Designing a minibinder against a PemK/MazF family toxin

The target was a type II toxin-antitoxin system PemK/MazF family toxin from Acidimicrobiales, or possibly one domain of it, with this sequence: MIETGEVHLADVNEERRRLVLVVSTSSFHQRSNRVLVAPQIMGAPEDVALPWRVQVDTTVFAIDRMRTVPIERLLERVDRAPSTTCAAIRRAVRFIA

The starting binder was a helical protein of 81 residues: NSSSSSDSKLYKKLRDLVEWYKEEAEKTDSKKIKKLAKYLEEVLEESGGNAKIIKKRLEKELLKKFKGRFPRSILSYLLSN

Predicted starting complex, target first:
């Protein structure tokens, strides 16, 4: 079962696999067979200091670049989010929605 | 030209950013983040919430005081519809 705030290695139709942060809820995944994900980004520390970004450990995810993907694109869970990650995701979404 | 709805959005967006950056400034040793939080709060307070004054200050000062990509992103966020 894939849950909000999990970090997964994903195949997003790019040359290399990417880490993604799960934004959508498990009930959505079950009903739709899709997952809303925010991709990791690379960049200067300035990019991590924006409200529409969420940092989990040392990896920064761009909530402003969310997309839906089929659940099969999530290849492996590589991290369990801290208890505050879901709140951080919701807050980031509110800045852009 | 500017409507009360548009002015209300700028004030609200700035208020939300000030809150966010004040929290970030408490979590970090970054002098840049602390300076940004202080600057944005100063703009909010000294303008008395007046959207015309807020906009004028941000357009003249933000990119001069802070270099890099994220000041442009902040300015775009605040001044967009």

The site on the target combined a largely nonpolar loop, A49, L50, P51 and W52, with neighbouring helical residues that included E46, D47, R91 and F95. From the binder's first helix, W20 lay across target A49, L50, P51, R91 and F95. Binder L17 touched P51 and F95, D16 rested against F95, Y21 hydrogen-bonded to the backbone of A49, and E23 formed a salt bridge with R91. On the binder's second helix, K32 paired with target E46. On its fourth, F70, S73 and I74 gathered around target L50, with F70 also reaching E46, while Y77 lay against W52 and F95.

Every structure here, and every gain, loss or tie, was a computational estimate and not a measurement. Each round made replacements in the best binder so far, which we will call the parent.

1. One would expect the E24Y/F70M variant to bind the target more tightly than the starting design. Binder E24, on the first helix, had made no lasting contact, whereas Y24 settled against target A49. At position 70, phenylalanine had touched target E46 and L50, and methionine touched A49 and L50. An aromatic ring and a flexible nonpolar chain plausibly helped cover the small alanine, though their shares of the gain could not be separated. This variant became the parent.

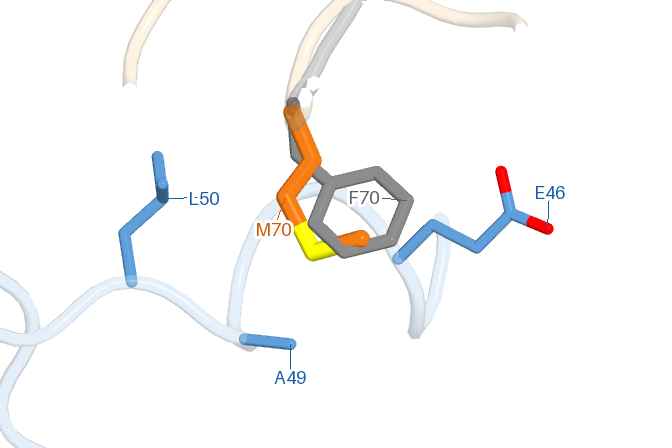
Binder F70M beside target E46, A49 and L50, with the old side chain in gray, the new one in orange and target residues in blue, as in all the close-ups. The close-ups each come from a single predicted structure, whose polar contacts are dashed; the description keeps to bonds found in a majority of the models.

2. The complex with the Y77N variant was predicted to be less tight than that of the parent. The tyrosine had lain against target W52 and F95. Asparagine kept W52 and exchanged the packing against F95 for a hydrogen bond to its backbone, while binder S73 shifted from target L50 to W52. In this setting, the new bond apparently did not make up for the lost ring. The parent was kept.

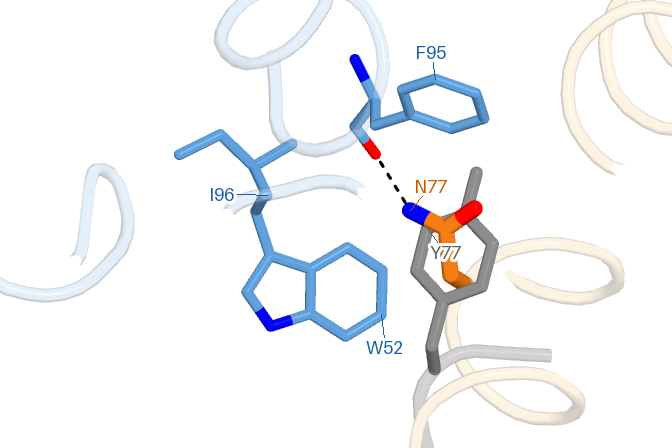
Binder Y77N with target W52, F95 and I96.

3. The predicted outcome of W20M/Y24W/M70H/Y77F for engagement of the target was a large loss. The variant could not be placed reliably, so there were no new contacts to read. Giving up the broad ring of binder W20, which had spanned the target's loop and F95, was a plausible cause, but the residues facing A49, L50 and W52 had changed as well.

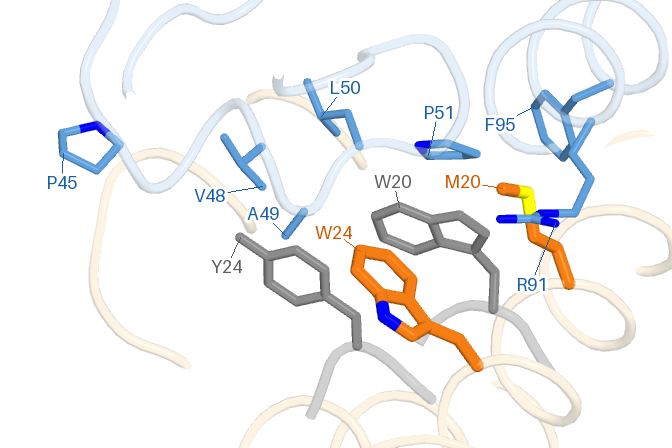
Binder W20M and Y24W near target A49, L50, P51, R91 and F95.

4. With M70L, one would expect binding about as tight as the parent's. Leucine kept methionine's contacts with target A49 and L50 and also reached E46. The two side chains are similar in size and both nonpolar, which probably let either cover this patch. With no clear gain, M70 stayed.

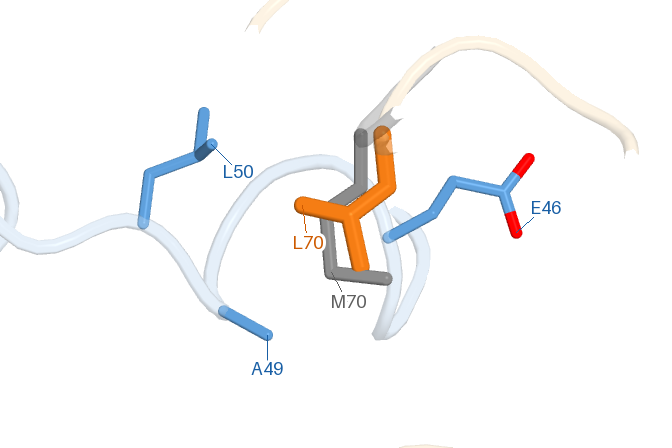
Binder M70L with target E46, A49 and L50.

5. The E19N/E23L/K32I/S73N variant formed a complex predicted to be weaker than the parent's. Binder L23 and I32 had no charge with which to keep the salt bridges to target R91 and E46, and neither found another stable contact. N19 gave up the glutamate's slight touch on R91, and binder W20 lost R91 too. N73 still met target L50, as serine had. The missing charge pairs were the likeliest explanation, although neither was tested alone, and the parent stood.

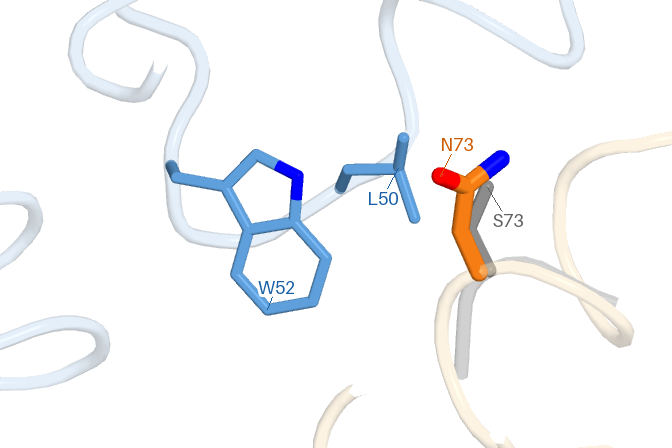
Binder S73N with target L50 and W52.

6. For W20E/R69Y, the computed result was a large loss of engagement, with no dependable binding arrangement. Binder R69 had only grazed target D47, whereas W20 had sat at the centre of the interface. A short, charged glutamate would be a poor cover for target L50, P51 and F95, so suspicion fell mainly on position 20, without clearing R69Y.

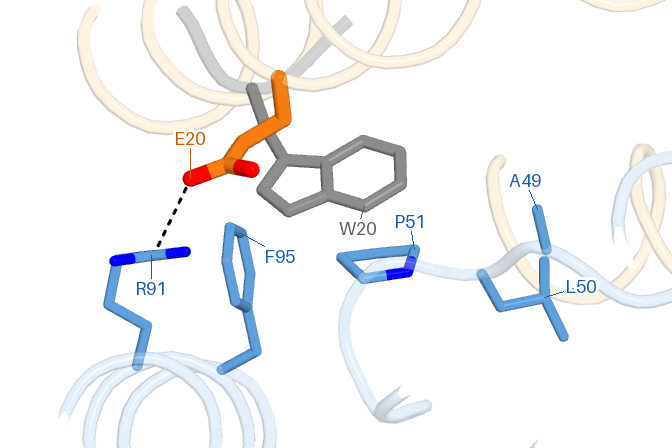
Binder W20E with target A49, L50, P51, R91 and F95.

7. One would expect the L17E variant to bind far more weakly than the parent. The leucine, on the binder's first helix, had rested against target P51, and with glutamate there the complex could no longer be modelled with confidence. Here a single replacement was responsible. Burying a carboxylate against a proline ring costs it its water and offers no partner in return, which suggested that this position needed to stay nonpolar.

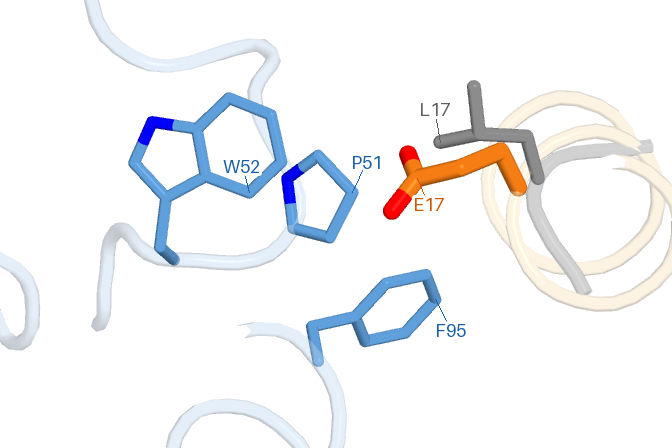
Binder L17E, laid onto the earlier design's pose, with target P51, W52 and F95.

8. The K56E complex was predicted to be tighter than the parent's. Position 56 lay on the binder's third helix, and neither lysine nor glutamate made a lasting contact with the target, so the contacts did not explain the gain. Reversing a charge on this lysine-rich helix may have eased repulsion within the binder, but that was conjecture. K56E was carried forward into the new parent.

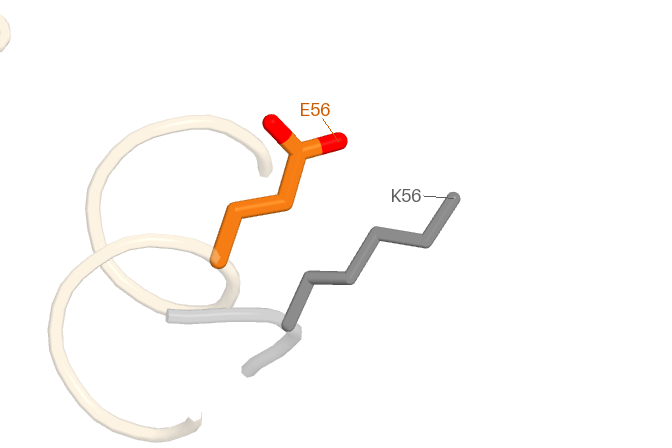
Binder K56E, with no target residue close enough to be drawn.

9. The modelled effect of D16I/L17F/W20I/S73L was a steep drop in engagement. The parent's residues had met target F95, P51 and L50, among others, and the variant found no trustworthy position on them. All the new side chains were hydrophobic, so nonpolar character alone was evidently not enough. Shape may have mattered, since isoleucine cannot reproduce tryptophan's flat face, but the replacements were not tested apart.

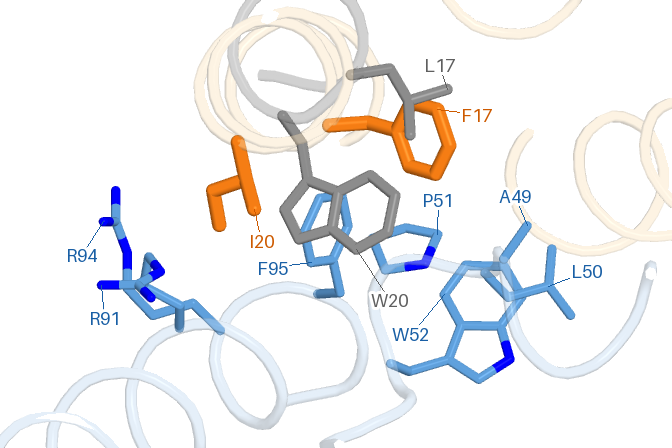
Binder W20I and L17F near target A49, L50, P51, W52, R91 and F95.

10. One would expect W20Y/S73W to weaken binding greatly relative to the parent. How the variant would sit on the target was uncertain. Tyrosine kept an aromatic ring at binder position 20, though a smaller one, while tryptophan brought considerable bulk to where a serine had touched target L50. Reduced coverage, crowding or both could have been responsible.

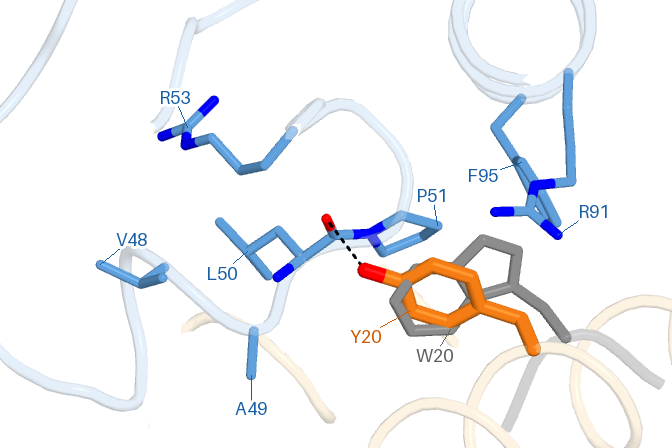
Binder W20Y with target A49, L50, P51, R91 and F95.

11. The complex with K55R/Y77N was computed to be much less tight than the parent's. As in round 2, binder N77 touched target W52 and hydrogen-bonded to the backbone of F95, in place of tyrosine's packing against both. Position 55, on the third helix, made no sustained contact as lysine or arginine. The contacts did not account for so large a loss, and the parent remained that of round 8.

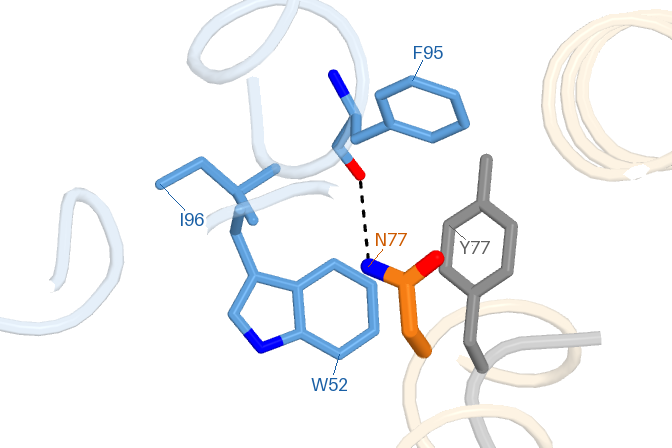
Binder Y77N with target W52, F95 and I96.

12. The predicted outcome of L17F/M70K was a large loss against the parent. Binder F17 kept target P51 and added W52. K70 stayed against L50 and hydrogen-bonded to the backbones of E46 and A49, where methionine had packed against A49. Binder S30 and I33 gained contact with target E46, and I74 took over from S73 at L50. A busier interface was thus not a more favourable one. A charge beside the nonpolar loop or an oversized ring at 17 might have been costly, but the contacts did not settle it.

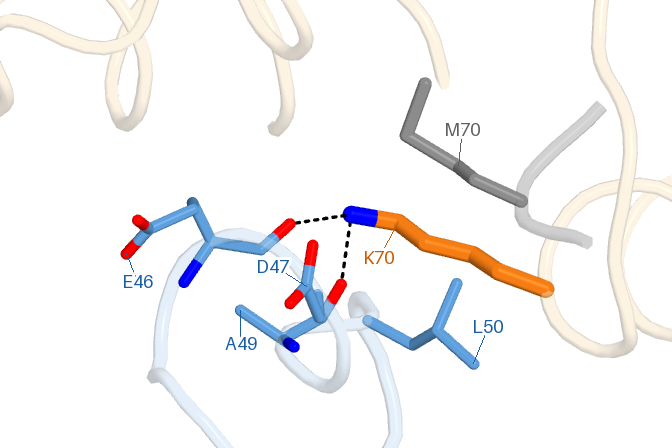
Binder M70K with target E46, D47, A49 and L50.

13. For D16E/L17E/E23F/Y24P, one would expect far weaker binding than for the parent, and no reliable complex emerged. The set included L17E, which had caused a large predicted loss alone. It also removed the acid that paired with target R91 and exchanged the ring on target A49 for proline, which tends to disrupt a helix. Any separate effect of these, or of lengthening binder D16 beside F95, was hidden.

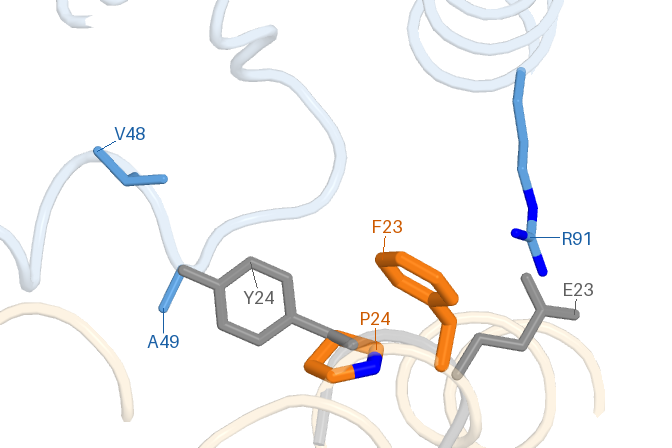
Binder E23F and Y24P, laid onto the earlier design's pose, with target V48, A49 and R91.

14. The L17E/E19D/S73L/I74V complex was predicted to be much weaker than the parent's, and its geometry was unresolved. In the parent, binder S73 had touched target L50, while I74 and E19 had only brushed L50 and R91, respectively. Glutamate opposite target P51 could again have explained the result, so little could be learned about the other replacements.

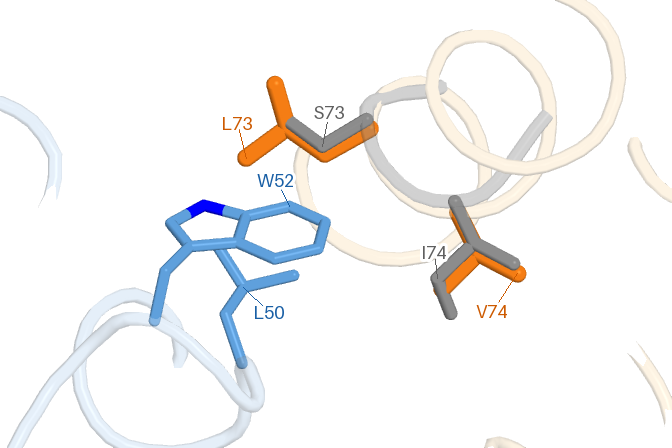
Binder S73L and I74V, laid onto the earlier design's pose, with target L50 and W52.

15. The computed consequence of D16V/E19W/S73V/Y77W was a large loss of engagement. Binder V16 kept target F95, W77 kept W52 and F95, and V73 added W52 to the serine's contact with L50. W19 lay against target R91, which glutamate had only skimmed, while binder W20 lost its contact there. Removing two acids near R91 and disturbing W20 may have outweighed the added nonpolar surface, though no single cause was isolated.

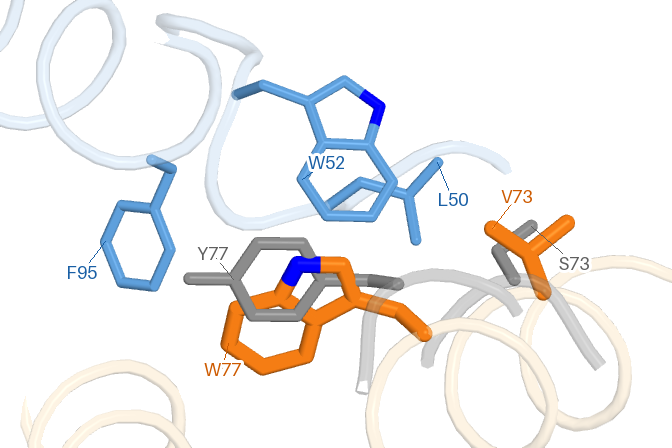
Binder Y77W and S73V with target L50, W52 and F95.

16. One would expect the K9R/E45K/K67P/Y77N variant to bind more tightly than the parent. Binder positions 9 and 45 stayed clear of the target. P67, in the loop before the fourth helix, lightly touched target E46, which the lysine had not, and binder M70 gained a backbone hydrogen bond to E46. N77 again met target W52 and the backbone of F95, while binder S73 loosened from L50. Proline may have stiffened the loop and helped position the helix. Since Y77N had featured in two predicted losses, its value apparently depended on its surroundings, or the other replacements outweighed it. All four passed into the new parent.

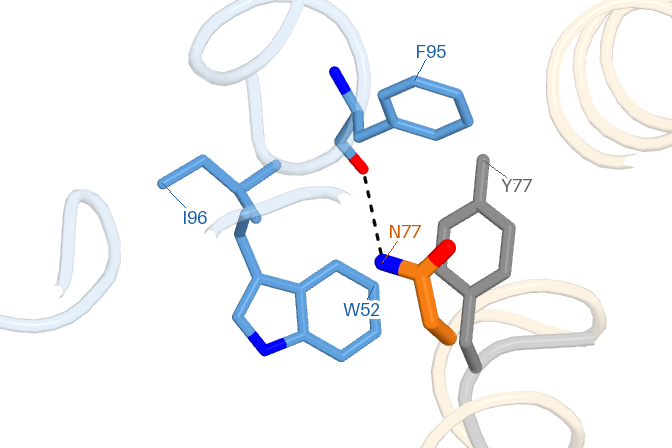
Binder Y77N with target W52, F95 and I96.

17. The Y24W/G68D/I74Y/N77F variant gave a complex predicted to be far less tight than the parent's, with no credible placement on the target. Phenylalanine could not form the side-chain hydrogen bond from binder position 77 to the backbone of target F95. Aspartate put a negative charge where glycine had grazed target E46, and larger rings went in at 24 and 74, facing A49 and L50. Repulsion, crowding or the lost bond could each have contributed.

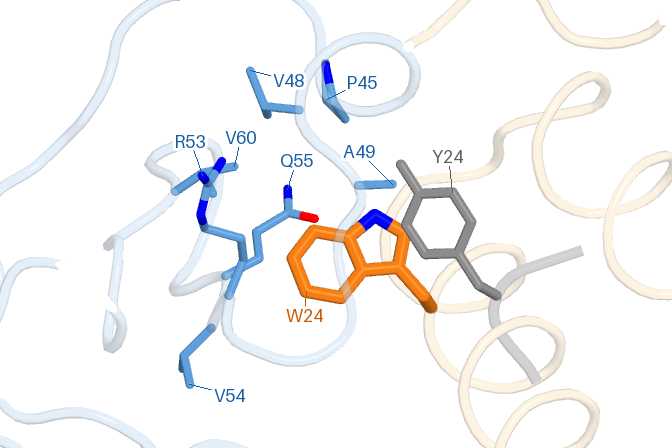
Binder Y24W near target P45, V48, A49 and R53.

18. The predicted outcome of W20Y/G68R/R69N/S73D was a large loss, and the variant's position on the target was in doubt. Binder R69 had formed a salt bridge with target D47 in this parent, which neutral asparagine could not preserve. The set also shrank the central ring at 20, put arginine in place of the loop glycine near target E46, and brought an acid close to L50 and W52. The blame could not be divided, and the parent was kept.

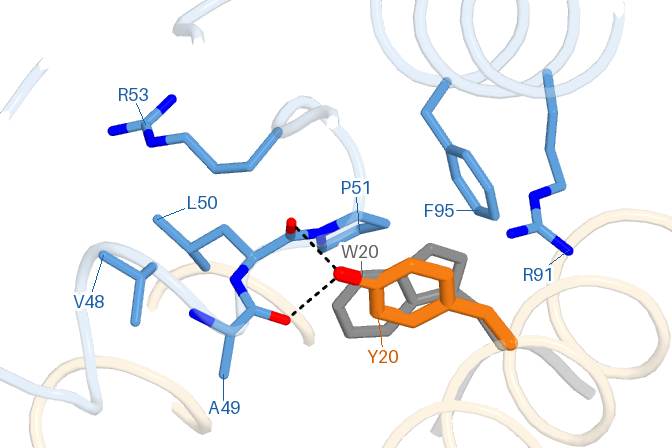
Binder W20Y with target A49, L50, P51, R91 and F95.

The best design overall came from round 16 and carried K9R/E24Y/E45K/K56E/K67P/F70M/Y77N. It had a confidently modelled interface and was predicted to bind far better than the starting design. Its sequence was: NSSSSSDSRLYKKLRDLVEWYKEYAEKTDSKKIKKLAKYLEEVLKESGGNAKIIKERLEKELLKKFPGRMPRSILSNLLSN

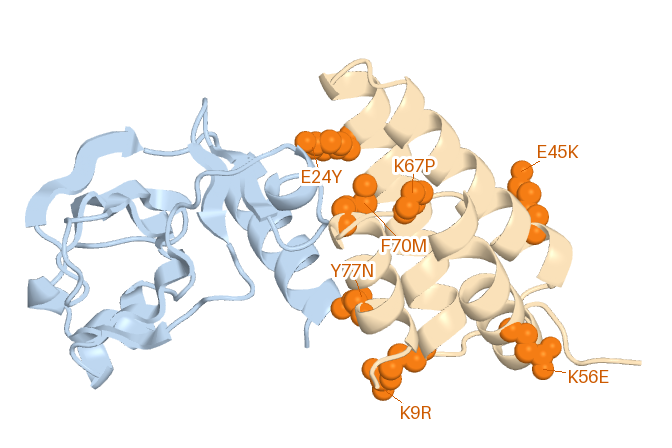
The whole final complex, with the target in pale blue, the binder in pale orange and the side chains that differ from the start as orange spheres.

What, then, did this target want? The predictions favoured a fitted nonpolar cover for its A49 to W52 loop and F95. Binder W20 was the centrepiece: every variant that replaced it fared far worse, although each carried other changes too. Beside it they favoured leucine at 17 against target P51 and F95, tyrosines at 21 and 24 around A49, and a medium-sized nonpolar chain at 70 against L50, where methionine and leucine did about equally well.

Around that core, the preferred design kept binder D16 against target F95 and placed complementary charges, binder E23 opposite R91 and binder R69 opposite D47. Position 77 met target W52 and F95, with asparagine favoured only alongside K9R/E45K/K67P and tyrosine preferred before that. Glutamate at binder position 56 helped from outside the interface. The predictions argued most directly against an acid at 17, and more tentatively against shrinking W20, removing the salt bridges, putting a charge at 70, enlarging S73, or adding bulk merely to make more contacts.